The surface this nanobody covers on Mll0486, a protein from Mesorhizobium japonicum, is made of helices, the loops beside them and the tail at the end of the chain. It mixes exposed hydrophobic side chains with polar groups and accessible backbone.

Target sequence: MECVAMAGNLRVREMNQSAIVLSIPQVCATLGISRPTLDRYIKDNPSFPRKKKIGPRLVGFLRSDIETYIGSLPDA

Starting nanobody: QVKLEESGGGSVQAGGSLRLSCAASGHTSSTYSIGWFRQVPGKEREGVARIFPSYGKAWYADSVRDRFTISQDNAKNTVYLQMNSLKLEDTAIYYCTLAYLSPSDPNKVYIVWGQGTQVTVSS

Structure prediction before any mutation:
């Protein structure tokens, strides 16, 4: 029992500690949208993920936030 | 290596229908999406529709919502775009794209583009 709980916690902890950042082009490709559409979503869609500044010249989106957004889309 | 086989383009009168197909082979990722961009000469490409199989979700551009339907044959990794009630402004080159996340490099998104197929809508 505790081994299963620890394994689950370890997965979550490792993911949070080594969060993956997608660049703007990678987000556009992943979602299948143009850069103007992405920019419109960032500006006007309150449910869309926020950009993150990871370093002085590094901006993007957390992969986990993009995956959560995909899960919010209409059923196929 | 990943290959996309596209078919289904052509010419149709406004109000008509066309069905595009895109068969993907050679990738092994369970986390992927497949769909279409389109490009009108002289303009930037825009996303049209995309399906996210592992999520069971689809996305549509506002300009095509309720007219276009994306669907998948899971057994064959083939995706279809049914385009109904076609308008003159739907005239474009349609590109099938496959995007998938690398299981070995979490910072890589692989993108494959099809050759494109012309869709021409006339009045």
């Amino acid at each position: 029992m505790e081994c299963v709980a620890m394994a689950g916690n370890l997965r979550v902890r490792e993911m949070n500690q080594s969060a993956i950042v997608l660049s703007i082009p990678q987000v556009c490709a992943t979602l299948g949208i143009s850069r103007p559409t992405l920019d419109r979503y960032i500006k006007d869609n309150p449910s869309f993920p926020r950009k993150k500044k990871i370093g002085p010249r590094l901006v993007g989106f957390l992969r986990s936030d993009i995956e959560t957004y995909i899960g919010s889309l209409p059923d196929a | 290596q990943v290959k996309l086989e596209e078919s289904g383009g052509g010419s149709v009168q406004a109000g008509g229908s066309l069905r595009l197909s895109c068969a993907a082979s050679g990738h092994t990722s369970s986390t992927y999406s497949i769909g279409w961009f389109r490009q009108v000469p002289g303009k930037e490409r825009e996303g049209v529709a995309r399906i996210f199989p592992s999520y069971g979700k689809a996305w549509y551009a506002d300009s095509v919502r309720d007219r276009f339907t994306i669907s998948q044959d899971n057994a064959k990794n083939t995706v279809y775009l049914q385009m109904n009630s076609l308008k003159l402004e739907d005239t474009a080159i349609y590109y099938c794209t496959l995007a998938y996340l690398s299981p070995s490099d979490p910072n890589k998104v692989y993108i494959v583009w099809g050759q494109g197929t012309q869709v021409t809508v006339s009045s």

The structures and the direction of every shift in binding are computed, with no measurement to confirm them. Numbering is sequential along each chain, with no antibody scheme applied. Every change is in the binder, and each candidate is built on the current lead, initially the starting design.

The first candidate changes G to Y at position 56 and W to I at position 59, both in CDR2. The glycine shares a backbone hydrogen bond with target A76, while the tryptophan rests on target I33 and L73 and hydrogen-bonds to Y41. The pair's predicted affinity trails that of the current lead. The backbone bond survives and binder Y32 gains contact with target T30, but isoleucine keeps only target L73. Either change could be responsible.

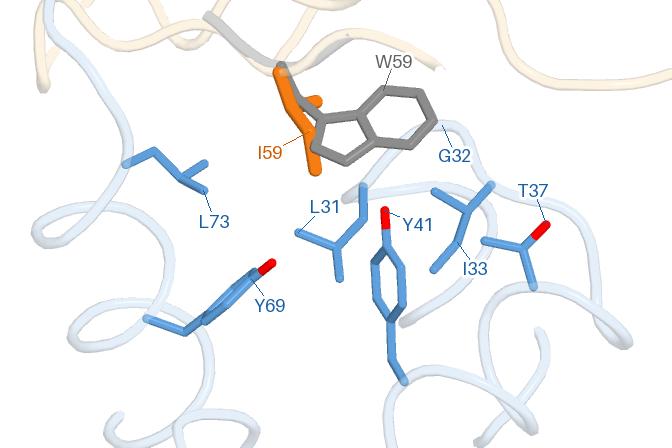
W to I at position 59 near target I33, Y41 and L73, with the old side chain gray, the new one orange and target residues blue. The close-ups each come from a single predicted structure, whose polar contacts are dashed; some don't hold up in repeat predictions, and the text doesn't count them.

Next is R to H at position 50, a CDR2 residue lying against target G32. My read of the prediction: probably a loss in affinity. Histidine adds a hydrogen bond to the G32 backbone, and the binder shifts and picks up contacts elsewhere. Apparently these do not replace what the long, positive arginine offers.

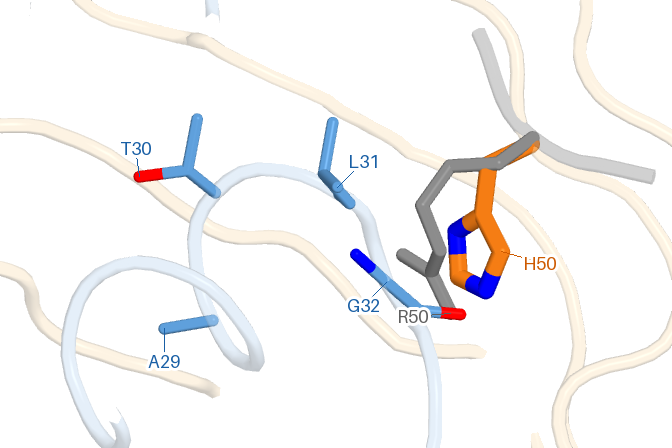
R to H at position 50, beside target L31 and G32.

Now combine R to K at position 50, F to V at position 52 and P to D at position 106. The arginine touches target G32, the CDR2 phenylalanine covers target L31, I70 and L73, and the CDR3 proline meets target I20. I'd call this set a heavy loser for predicted binding. No reliable bound arrangement emerges. Removing a ring from a hydrophobic patch is one plausible cause, but it isn't isolated.

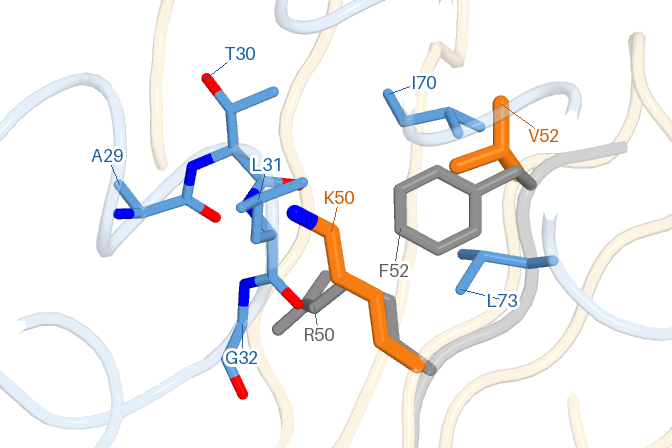
R to K at position 50 and F to V at position 52, overlaid on the earlier pose near target L31, G32, I70 and L73.

Another candidate makes just R to D at position 50, again replacing the residue against target G32. This binder is predicted to underperform the current lead badly, and it cannot be placed with confidence. A short, negative side chain seems a poor substitute for arginine, though length and charge can't be separated here.

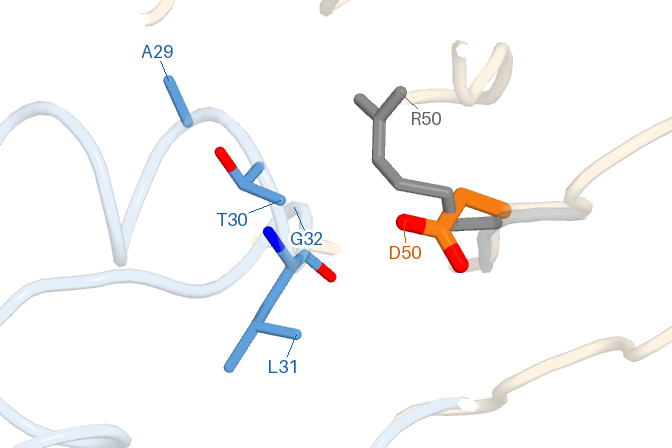
R to D at position 50, overlaid on the earlier pose beside target G32.

Then come G to N at position 56, P to S at position 103 and P to S at position 106. The glycine bonds to target A76; in CDR3, the first proline has no lasting contact and the second touches target I20. Their computed affinity exceeds that of the current lead, so all three carry forward. Asparagine retains the backbone bond, position 103 stays free, and binder S106 makes a backbone hydrogen bond to target R63. That bond or a more flexible loop may help, but the credit belongs to the set.

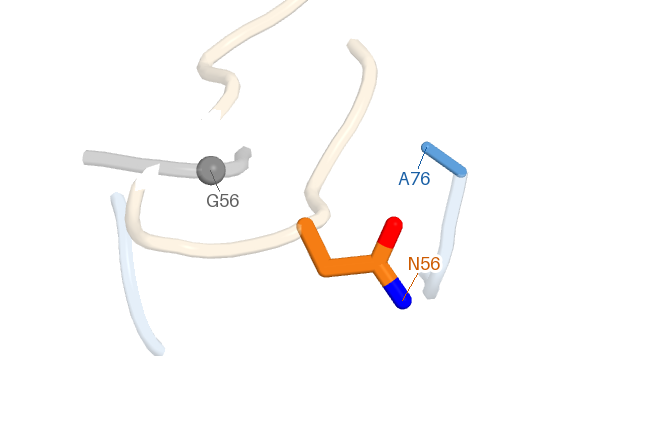
G to N at position 56, next to target A76.

Take Y to F at position 55, K to R at position 57 and S to D at position 102. In CDR2, the tyrosine lies on target E67 and I70. The lysine touches target I70, G71 and L73, bonds to the backbone of the latter two, and forms a salt bridge with D75. The CDR3 serine has no stable partner. My read is a large predicted loss in affinity. Most contacts persist, with arginine trading target I70 for P74 and aspartate unengaged, so they don't explain the drop.

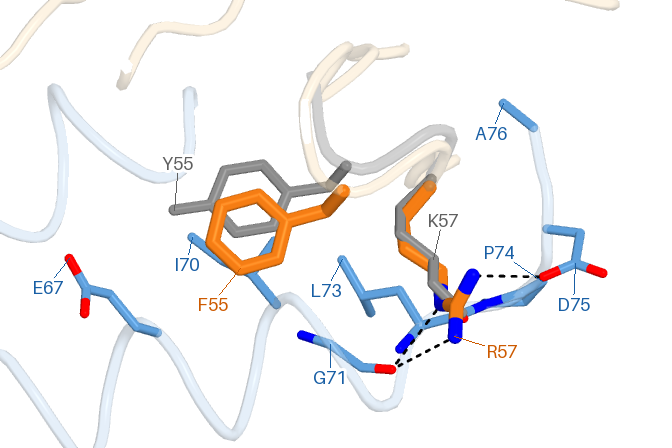
K to R at position 57 and Y to F at position 55, near target E67, I70 and D75.

The next pair is F to Y at position 52, over target L31, I70 and L73, and N to P at position 107, a CDR3 site with a backbone hydrogen bond to target Q26. I'd call it a loser for modelled binding. Those contacts remain, tyrosine adds a bond to the target L31 backbone, and packing grows elsewhere. Burying a hydroxyl in a greasy patch may cost more than its bond returns.

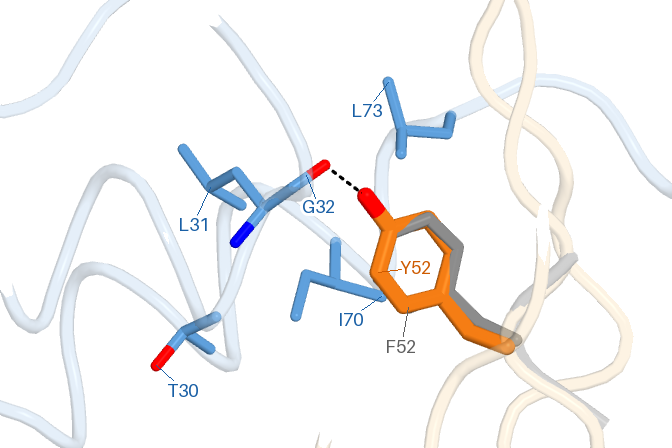
F to Y at position 52, among target L31, G32, I70 and L73.

Consider Y to R at position 55, replacing the ring on target E67 and I70. The binder is expected to fall far short of the current lead, and no dependable pose is found. Arginine looks tempting beside a glutamate, but I infer that flat aromatic packing matters more.

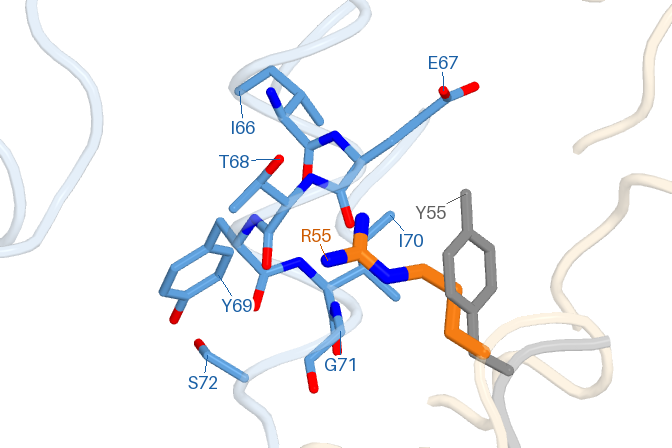
Y to R at position 55, overlaid on the earlier pose near target E67 and I70.

Another candidate pairs W to F at position 59 with V to A at position 109. The tryptophan engages target I33, Y41 and L73, and the CDR3 valine leans on target Q26. Predicted affinity trails the current lead by a wide margin. Phenylalanine keeps the packing but cannot bond to Y41, alanine only grazes Q26, and the binder moves. Loosening two separate contacts at once may be the trouble.

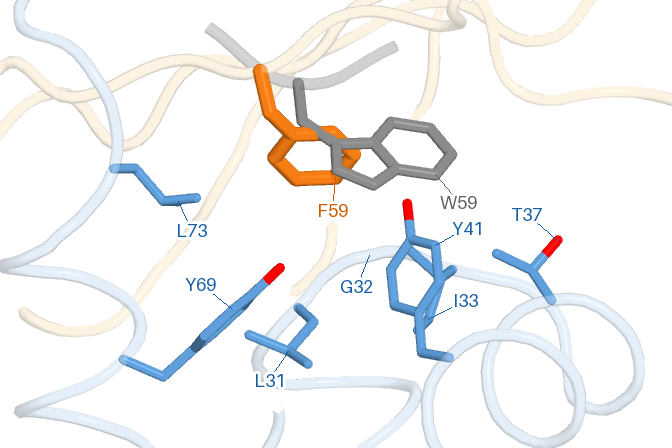
W to F at position 59, facing target I33, Y41 and L73.

What about F to Y at position 52 alone, on the patch of target L31, I70 and L73? I read the prediction as a probable large loss in affinity. The bond to the L31 backbone appears again, and binder V109 again reaches target A29. This isolates the hydroxyl as harmful, perhaps because it must shed water to fit.

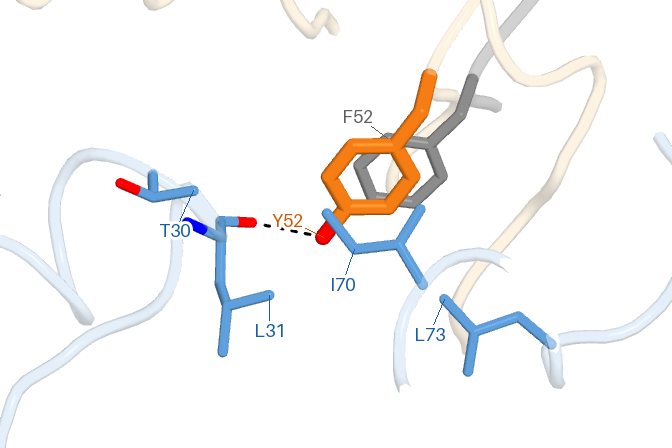
F to Y at position 52, with target T30, L31, I70 and L73.

In CDR3, K to V at position 108 replaces a lysine that just brushes target Q26. I'd call it a predicted loser for binding. Valine skims target V12, and binder Y32 gains contact with target T30 and I70, none of which accounts for the decline.

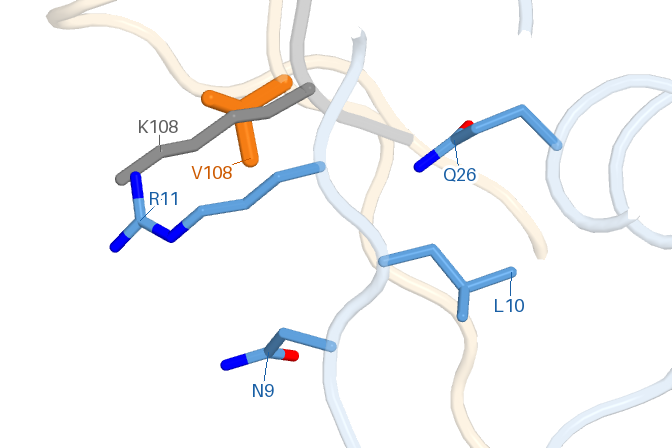
K to V at position 108, near target R11 and Q26.

Next come Y to F at position 32 in CDR1 and A to T at position 99 in CDR3. In the current lead, the tyrosine has no consistent contact and the alanine hardly reaches target A29 and T30. This binder is predicted to outbind the current lead, and both changes stay. Phenylalanine settles on target T30 and I70, while threonine hydrogen-bonds to the target A29 backbone. A less polar ring and a well-placed hydroxyl could each contribute.

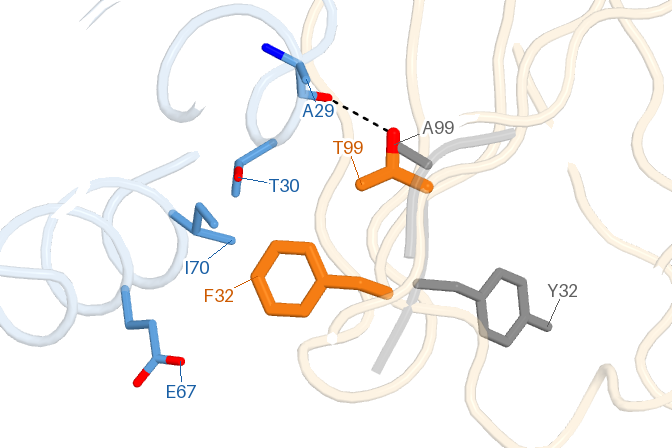
Y to F at position 32 and A to T at position 99, with target A29, T30 and I70.

Also in CDR3, try S to D at position 106 with Y to P at position 110. The serine has its backbone bond to target R63, and the tyrosine has no regular partner. The modelled affinity trails that of the current lead. Neither new residue holds the target. Binder L101 gains contacts with target T30 and R63, but binder F32 loses its packing and binder S33 its bond to the T30 backbone. A reshaped CDR3 may be disturbing CDR1.

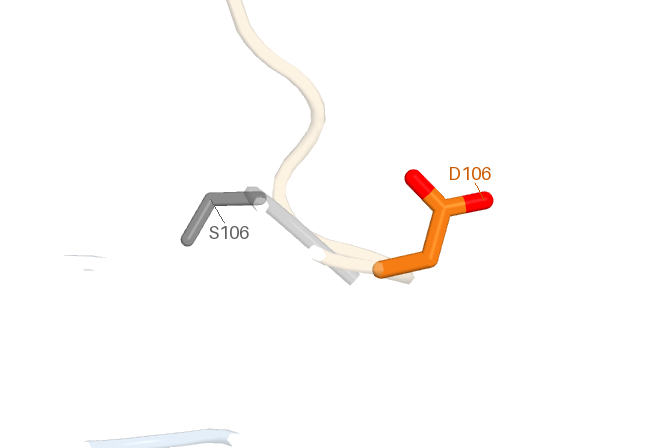
S to D at position 106, with the old binder overlaid on the new pose and no target residue close enough to draw.

Then there is W to N at position 59 with K to R at position 108. The tryptophan contacts target I33, Y41 and L73, while the lysine now has no firm contact. My read of the computed affinity: probably no real difference, so the current lead stays. Asparagine keeps only L73 and arginine remains free. The contacts don't explain this tolerance, which warns against blaming the earlier losses on tryptophan's removal alone.

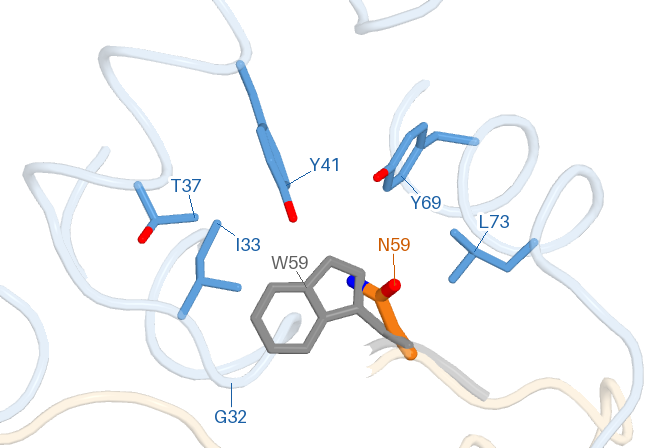
W to N at position 59, near target I33, Y41 and L73.

Back in CDR2, I to M at position 51 alters a residue resting on target A76. I'd call this a loser for predicted binding. Methionine makes only glancing contact there, suggesting that the stiffer, branched isoleucine supports the target's tail better.

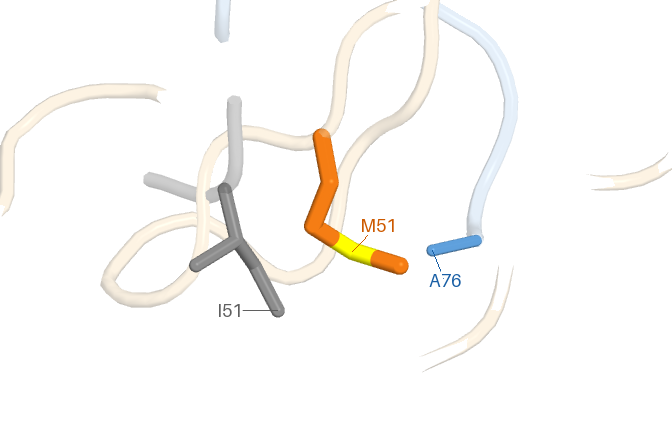
I to M at position 51, beside target A76.

Now take S to G at position 33 and K to L at position 57. The CDR1 serine bonds to the target T30 backbone, and the lysine holds target G71, L73 and D75 through polar contacts while touching I70. This binder is computed to underperform the current lead severely, with no trustworthy placement. Neither new side chain can hydrogen-bond or carry charge, a likely cause that can't be pinned on one site.

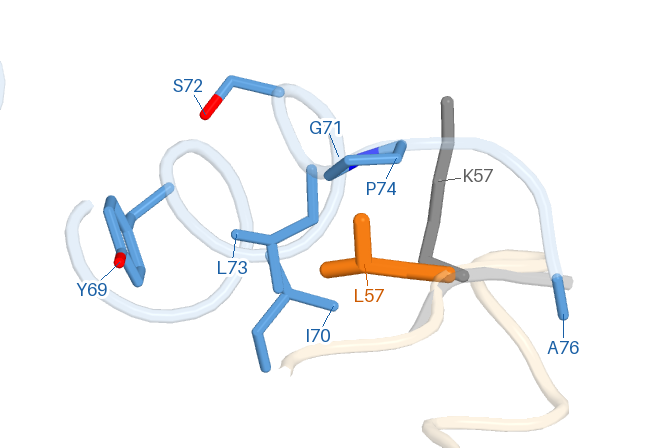
K to L at position 57, overlaid on the earlier pose near target I70, G71 and L73.

In CDR1, T to I at position 31 replaces a residue with no sustained target contact. The predicted affinity exceeds that of the current lead, so the change is kept. Isoleucine has no sustained contact either. An effect on loop shape is possible, but the contacts offer no explanation.

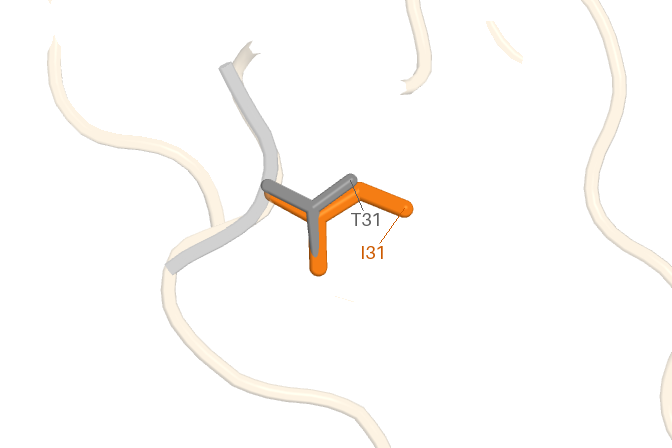
T to I at position 31, with no target residue near enough to show.

With L to W at position 101, a CDR3 residue lying against target R63 becomes larger. My read of the prediction: probably no real difference in affinity, and leucine stays. Tryptophan keeps R63 and also reaches target L22, so that extra surface seems to add little.

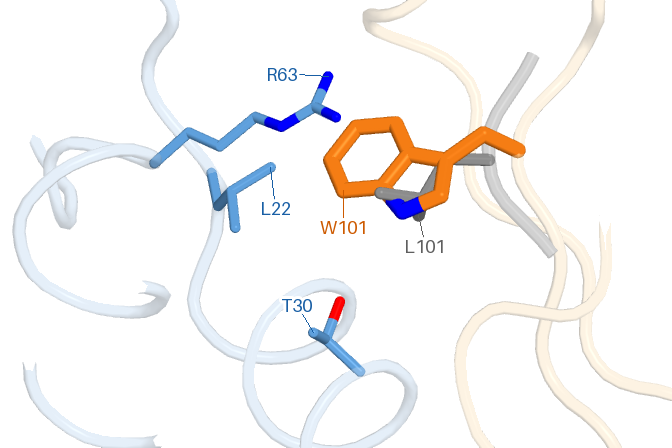
L to W at position 101, near target L22, T30 and R63.

The best design overall is the one that added T to I at position 31. It also carries binder F32, N56, T99, S103 and S106, and is predicted to bind far better than the start, with a confidently modelled interface.

Final sequence: QVKLEESGGGSVQAGGSLRLSCAASGHTSSIFSIGWFRQVPGKEREGVARIFPSYNKAWYADSVRDRFTISQDNAKNTVYLQMNSLKLEDTAIYYCTLTYLSSSDSNKVYIVWGQGTQVTVSS

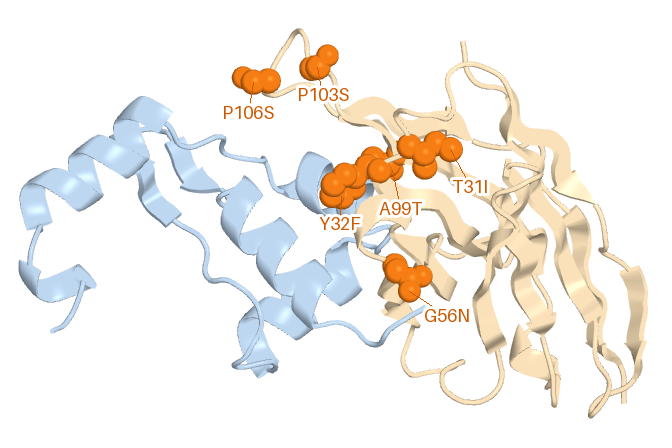
The whole final complex, with the target pale blue, the binder pale orange and side chains that differ from the start as orange spheres.

For this target, the predictions favor an interface built around CDR2. Binder R50 sits by target L31 and G32, a hydroxyl-free F52 covers target L31, I70 and L73, and binder Y55 lays its ring on target E67 and I70. The target's tail is held by the binder's branched I51, backbone bonds from positions 56 and 58, and K57 with its salt bridge to target D75. Binder F37 and W59 cover target I33, though position 59 tolerates asparagine in one pairing.

Around that core, they favor hydrophobic residues at binder positions 31 and 32, and small hydroxyl side chains at 33 and 99 to meet the backbone of target T30 and A29. Of those four, only position 31 is tested alone. They argue against histidine or aspartate at position 50, methionine at 51, tyrosine at 52 and arginine at 55, and against assuming that an added hydrogen bond or a larger side chain is an improvement.